Side-chain recognition of a Weeksellaceae MORN repeat variant by a minibinder

Target, a MORN repeat variant from Weeksellaceae (possibly one domain of the protein): MIPTIDRSLEKFDVEYFEKNSTRGTFVKNIDNDIIIEDRQSFGYIRQQYDNNSMFNKNILFYRSGNIKEKGIAFNGGSPIGVWYYFDESGKLVKEENTDGGYDFTPEKVVRYCEKNKIELPKGYHESGFYTQVRKETLDDKKVWVIKYLIPGGDIQRVVLDGQTGKELEKKVVPFVSS

Starting minibinder, 71 residues: MFDFRYWRSMLPKIRGLLKEFAEKYGVKDYSLEEFQIFLEKNADRLKDKPLREAVEEYIKAKLEEERRKRR

Structure prediction before any mutation:
Amino acid sequence: MIPTIDRSLEKFDVEYFEKNSTRGTFVKNIDNDIIIEDRQSFGYIRQQYDNNSMFNKNILFYRSGNIKEKGIAFNGGSPIGVWYYFDESGKLVKEENTDGGYDFTPEKVVRYCEKNKIELPKGYHESGFYTQVRKETLDDKKVWVIKYLIPGGDIQRVVLDGQTGKELEKKVVPFVSS
Amino acid sequence: MFDFRYWRSMLPKIRGLLKEFAEKYGVKDYSLEEFQIFLEKNADRLKDKPLREAVEEYIKAKLEEERRKRR
Repeated sequence: MIPTIDRSLEKFDVEYFEKNSTRGTFVKNIDNDIIIEDRQSFGYIRQQYDNNSMFNKNILFYRSGNIKEKGIAFNGGSPIGVWYYFDESGKLVKEENTDGGYDFTPEKVVRYCEKNKIELPKGYHESGFYTQVRKETLDDKKVWVIKYLIPGGDIQRVVLDGQTGKELEKKVVPFVSS
Repeated sequence: MFDFRYWRSMLPKIRGLLKEFAEKYGVKDYSLEEFQIFLEKNADRLKDKPLREAVEEYIKAKLEEERRKRR
């Protein structure tokens, strides 16, 4: 189930964060959720993971603490759904359907992975290689690029047509490649 | 810059790598924000390096900084 997100305003408590963070990072664990906040060059980011979800929520803030943008992404992967963008004053200035040109939807990518026994990462992980699901444009074609571990420690790279889901490429790549 | 498209998705791995190398080299003074700035300042030199190598290079630079402060 893809989590929901809307265009409502949110505010980052800068004073609280700066008092309680360690080296610019603040971590909060609530039941099955982990919320991680980081200072960034542009301001602040909050990422929220759920142990039962292969998706995370992202909210970016300006240095003022005013919301800058927010949206949903695959864990270890690309943005999906509608992303909302705000100016410094808090005005909504853009809605982007990140799935534009992807008739083979994120839900269909999940079903593809299930059918092919490709494990999509749930929750928050800092170490190891986990399946990556990325939107890319290759030769002016929108595609899904999926990379996952296979037995023996190598990486399988699969390229799916962004509109049809047709496998355009499937090859093994060395593990040391990023 | 190039990795910025995937920066958000890379943050968990970056956090883990920072902790790993900071522990390895005994560096206490580091942050994700500083690493981001380090990447920006060294973009041309680092753009083709694996993430793991870039993080290690950043931590080693912090180690040298700590050594200079002790002199």

The site comprised target strands and neighboring loops. Binder helix 1 lay across target Ile45, Leu60 and Trp83, near the acidic Asp38, Glu69 and Glu126. A binder loop met target Arg23, and helix 2 faced target Arg39, Gln40, Ser41 and Arg63. All structures and binding effects were computed rather than measured, and may be mistaken. Every mutation below belongs to the binder, and the starting design was the first running best.

(1) In Gly16→Asp/Tyr30→Glu/Glu40→Met, the original residues had respectively grazed target Glu126, packed and hydrogen-bonded against target Arg23, and hydrogen-bonded to target Ser41. The variant behaved in the model as a severely compromised binder. Glu30 formed a salt bridge with Arg23, but Met40 lost the hydrogen bond, and Asp16 brought a probably repulsive charge beside Glu126.

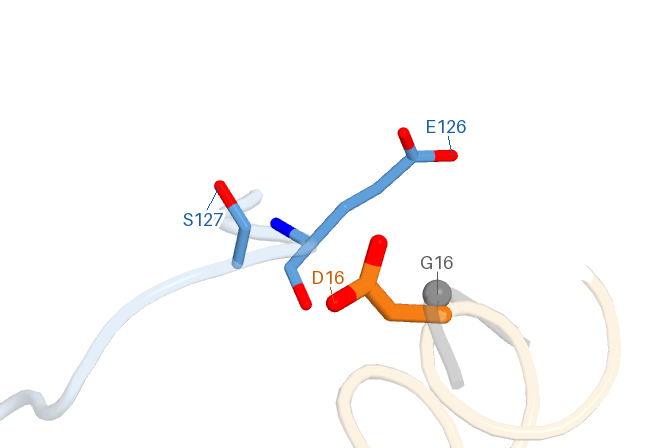
Gly16→Asp beside target Glu126 and Ser127, with the old side chain gray, the new one orange and target residues blue. The close-ups each come from a single predicted structure, whose polar contacts are dashed; the text follows the consensus of the predictions, so the two can differ.

(2) Tyr6→Lys/Arg15→Phe/Tyr30→Arg removed packing on target Arg134, contacts with target Ile36, Asp38, Gln47 and Tyr124, and the hydrogen bond to target Arg23. The predicted effect on binding was strongly unfavorable. No reliable arrangement emerged, perhaps because two new cations replaced arginine partners and phenylalanine could not pair with Asp38.

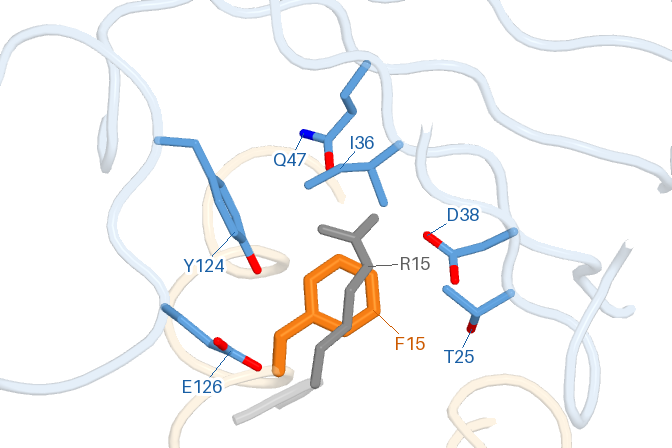
Arg15→Phe near target Ile36, Asp38, Gln47 and Tyr124.

(3) Ser9→Thr/Pro12→Leu/Lys28→Gln replaced residues resting on target Gly76 and Gly77, lying against target Tyr124, and skimming target Arg23. Predicted binding was much looser than for the running best. Thr9 and Leu12 each reached more target residues, yet binder Tyr6, Arg8 and Arg15 lost contacts. The added bulk may have disturbed the seating of helix 1.

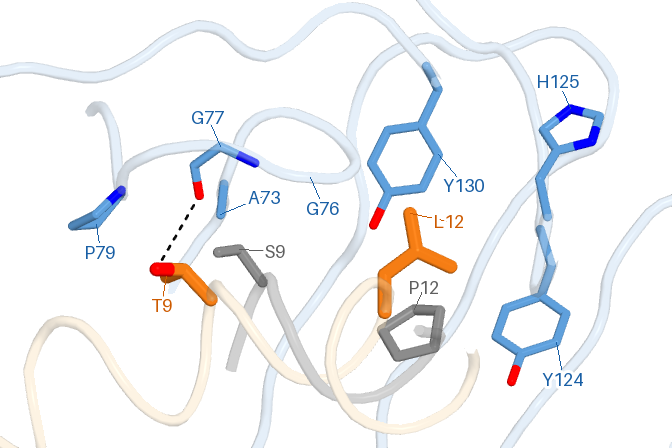
Pro12→Leu/Ser9→Thr near target Gly76, Gly77, Tyr124 and His125.

(4) Leu11→Tyr/Tyr30→His/Gln36→Lys altered the partners of target Ile45, Arg23 and Ser41. Carrying these mutations, the modelled complex appeared far less stable than the running best. Its geometry was too uncertain to reveal a cause.

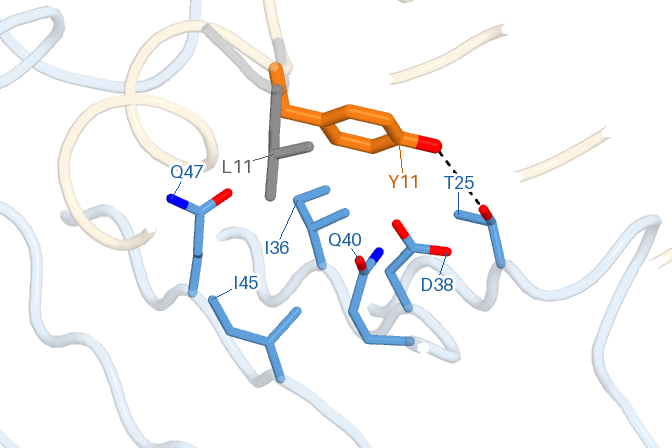
Leu11→Tyr near target Asp38, Ile45 and Gln47.

(5) In Ser9→Pro/Glu33→Lys/Glu40→Asp, the serine had touched target Gly76 and Gly77, while the glutamates had respectively bridged target Arg39 and Arg63 and hydrogen-bonded to target Ser41. Per the model, recognition was probably greatly impaired. Pro9 retained Gly77, Asp40 made no lasting contact, and Lys33 sat near Arg63, plausibly turning attraction into repulsion.

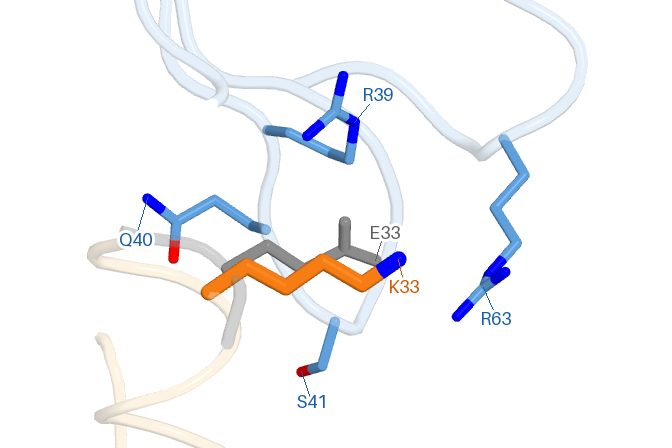
Glu33→Lys near target Arg39 and Arg63.

(6) Tyr6→Asp/Leu11→Ser/Lys13→His changed residues that packed on target Arg134 and Ile45 and brushed target Glu126. The variant was predicted to be a much poorer binder. Ser11 hydrogen-bonded to target Gln47 and His13 to the backbone of target Ser178, but Asp6 left Arg134. The new polar bonds apparently could not repay the lost packing.

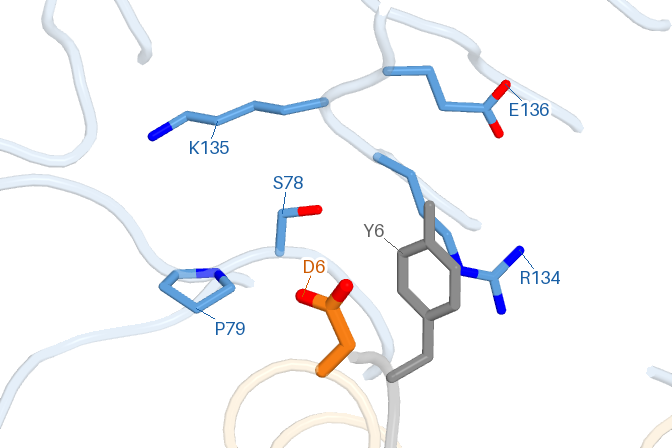
Tyr6→Asp near target Pro79 and Arg134.

(7) Arg15→His/Leu32→Phe/Glu33→Arg affected the salt bridge to target Asp38, a light contact with that same region, and the bridges to target Arg39 and Arg63. The computed effect was highly unfavorable for binding. The binder could not be placed reliably, and the charge reversal at position 33 was one plausible cause.

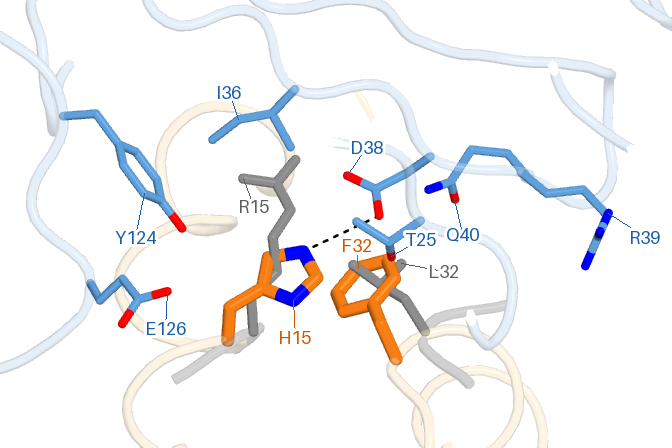
Arg15→His/Leu32→Phe near target Asp38, Arg39 and Gln40.

(8) Pro12→Phe/Lys19→Leu/Lys28→Leu/Glu33→His replaced the partners of target Tyr124, Glu126, Arg23 (a faint contact) and the Arg39 and Arg63 pair. Binding was expected to be far looser than for the running best. No dependable complex resulted; salt bridges had been removed from both helices, and the phenyl ring may have crowded Tyr124.

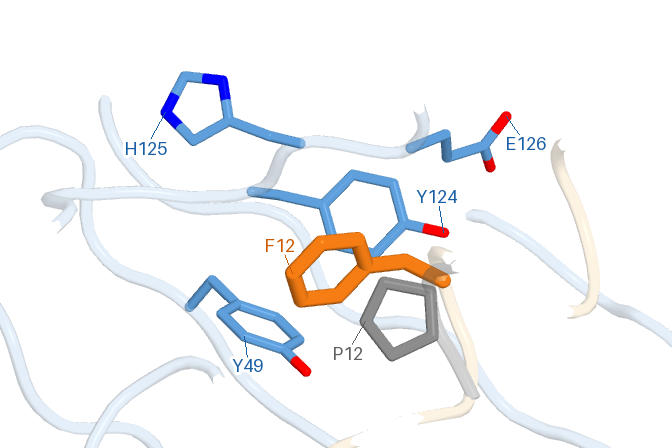
Pro12→Phe, laid onto the earlier design's pose, near target Tyr49, Tyr124 and His125.

(9) In Arg8→Leu/Leu11→Phe/Tyr30→Met/Glu40→Ile, the arginine had packed on target Ile45, Leu60 and Trp83 and bridged target Glu69; the others had contacted target Ile45, Arg23 and Ser41. The predicted complex appeared less stable than the running best. Leu8, Phe11 and binder Phe4 gathered around Ile45, but Ile40 lost Ser41, binder Trp7 its bond to target Gln40, and binder Glu33 its bridge to target Arg63. These polar losses may have outweighed the packing.

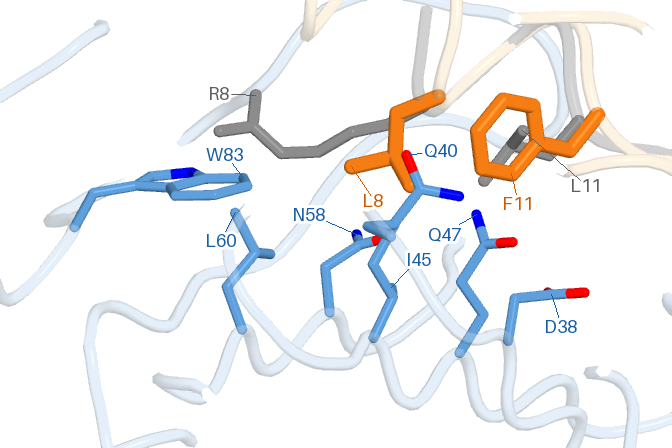
Arg8→Leu/Leu11→Phe near target Gln40, Ile45 and Leu60.

(10) Arg8→Leu/Lys13→Gln/Arg15→His replaced cations that respectively bridged target Glu69, grazed target Glu126 and bridged target Asp38. Per the model, recognition was probably enhanced, and this variant became the running best. Leu8 packed on target Ile45 and Leu60, joined by binder Phe4, and kept the backbone hydrogen bond to target Gln47. Gln13 bonded to the backbone of target His125, while His15 packed on target Thr25 and hydrogen-bonded to Asp38. Leucine plausibly suited the nonpolar patch, but both it and His15 had appeared in poorer variants, so credit belonged to the combination.

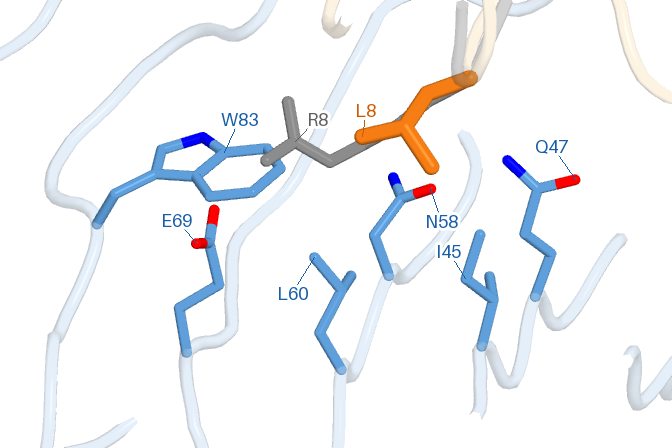
Arg8→Leu near target Ile45, Leu60, Glu69 and Trp83.

(11) Leu8→Met/Leu11→Glu/Gly16→Asn changed two leucines packed on target Ile45 and the glycine beside target Glu126. The variant behaved computationally as a badly weakened binder. Met8 kept Ile45 but lost target Leu60, and Asn16 lay against Glu126. Glu11 approached target Asp38, probably exchanging useful packing for repulsion.

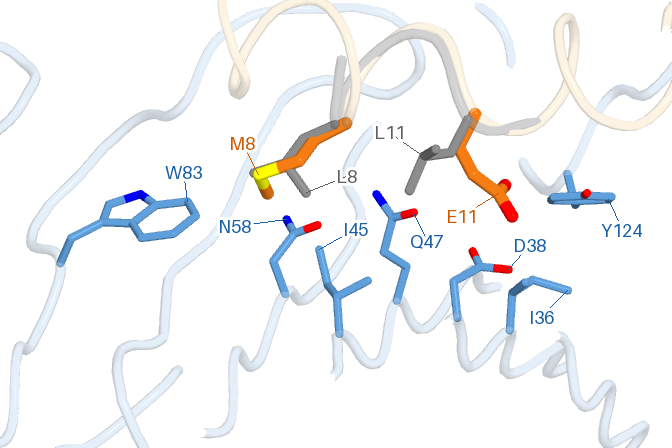
Leu8→Met/Leu11→Glu near target Asp38, Ile45 and Gln47.

(12) Leu8→His/Gly16→Phe/Tyr30→Ile altered the contact with target Ile45 and Leu60, the light touch on target Glu126, and the bonds to target Arg23. The predicted effect was markedly unfavorable. Phe16 packed on Glu126, but Ile30 scarcely reached Arg23 and His8 shifted toward target Pro79 and Trp83. Binder Phe4 also left Ile45 and Leu60, suggesting a costly breakup of the nonpolar cluster.

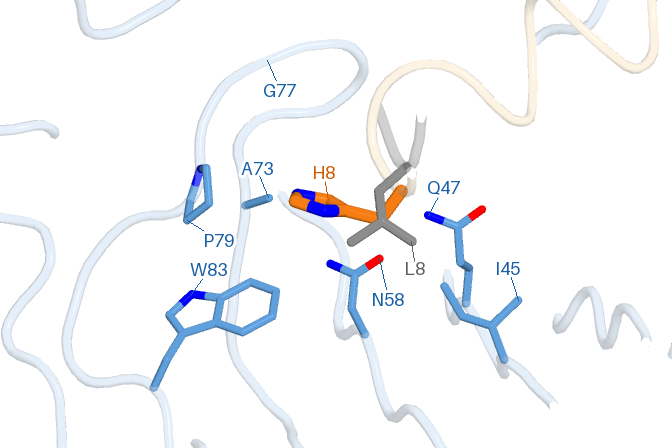
Leu8→His near target Ile45, Pro79 and Trp83.

(13) Trp7→His/Glu33→Trp/Pro50→Met replaced a hydrogen-bond partner of target Gln40, the acid bridging target Arg39 and Arg63, and a proline grazing target Val176. The model indicated much looser binding than for the running best. The binder shifted, with Met50 meeting target Arg134 and neither His7 nor Trp33 holding a contact. Losing two polar anchors probably let it slide.

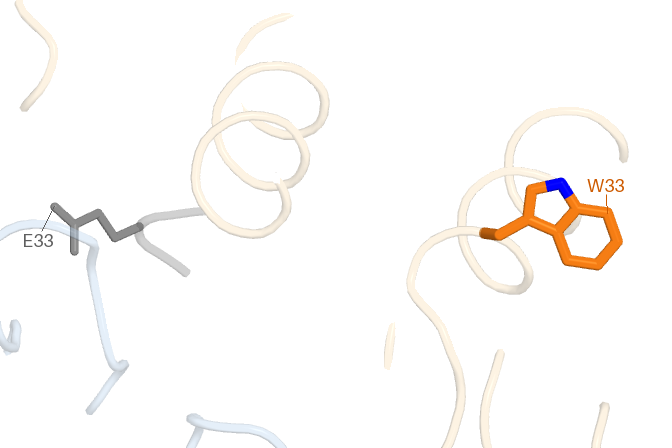
Glu33→Trp, with the old binder laid onto the new pose and no target residue close enough to be drawn.

(14) Phe4→Lys/Arg5→His/Leu11→Ile/Gln36→Asp changed four contacts. Phe4 had packed on target Phe42, Ile45 and Leu60; Arg5 had engaged target Glu69, Pro79, Trp83 and Tyr85; Leu11 had touched target Ile45 and Gln47; and Gln36 had bonded to target Gln40. The modelled complex appeared more stable, and the variant became the running best. Lys4 took over the Glu69 salt bridge, His5 stayed on Pro79 and Trp83, Ile11 kept Gln47, and Asp36 only skimmed Gln40. Dividing the arginine's roles between two residues may have helped, although no mutation was tested alone.

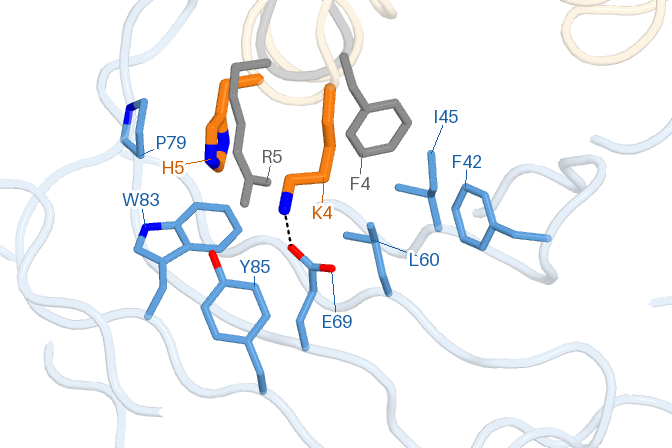
Arg5→His/Phe4→Lys near target Glu69, Pro79 and Trp83.

(15) Leu8→Phe/Lys28→Ile/Glu33→Lys altered the residues on target Ile45, Leu60 and Trp83, at the fringe of target Arg23, and bridging target Arg39 and Arg63. Per the model, recognition probably suffered severely. No credible placement was found; charge reversal and a larger ring at position 8 were both possible causes.

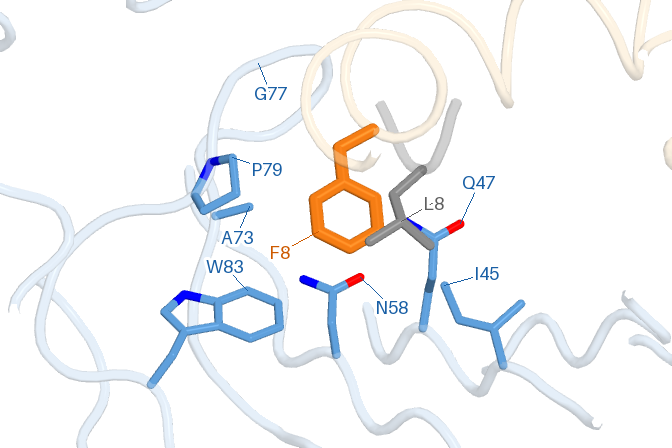
Leu8→Phe near target Ile45, Gln47 and Trp83.

(16) Tyr6→Phe/Leu8→Gly/Gly16→Met/Ser31→Lys replaced residues packed on target Arg134 and the Ile45 patch, plus two that brushed target Glu126 and Arg23. The variant was predicted to be a seriously compromised binder. The complex was poorly defined, perhaps because glycine emptied the nonpolar contact and destabilized helix 1.

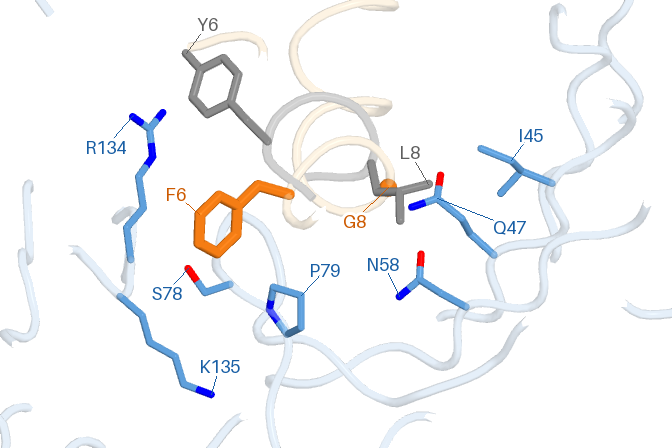
Leu8→Gly/Tyr6→Phe near target Ile45, Pro79 and Arg134.

The overall best was variant 14, which also carried the mutations of variant 10. It had a confidently modelled interface and was predicted to bind better than the starting design.

Final minibinder: MFDKHYWLSMIPQIHGLLKEFAEKYGVKDYSLEEFDIFLEKNADRLKDKPLREAVEEYIKAKLEEERRKRR

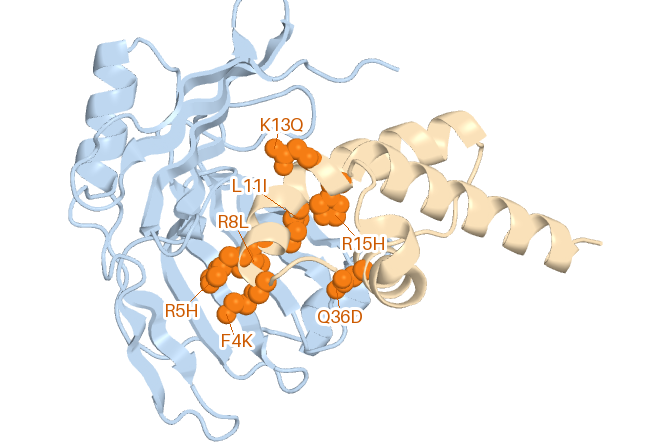
The whole final complex, with the target pale blue, the binder pale orange and side chains differing from the start as orange spheres.

The predictions favored a compact nonpolar center surrounded by matched polar groups. On binder helix 1, Leu8 covered target Ile45, Leu60 and Trp83, with a medium aliphatic residue at position 11 and small residues at 9 and 12 against target Gly76, Gly77 and Tyr124. Binder His5, Tyr6 and Trp7 presented rings to target Trp83, Arg134 and Gln40. Binder Lys4 and Lys19 answered target Glu69 and Glu126, and His15 hydrogen-bonded to target Asp38. Beyond that helix, binder Tyr30 held target Arg23, and Glu33 bridged target Arg39 and Arg63.

The predictions disfavored losing the acid at binder position 33, placing acids at 11 or 16, enlarging 12 or 16, and replacing Tyr6 or Tyr30. Because mutations always came in groups, these preferences remained inferences, best supported where different replacements repeatedly fared poorly, as at positions 30 and 33.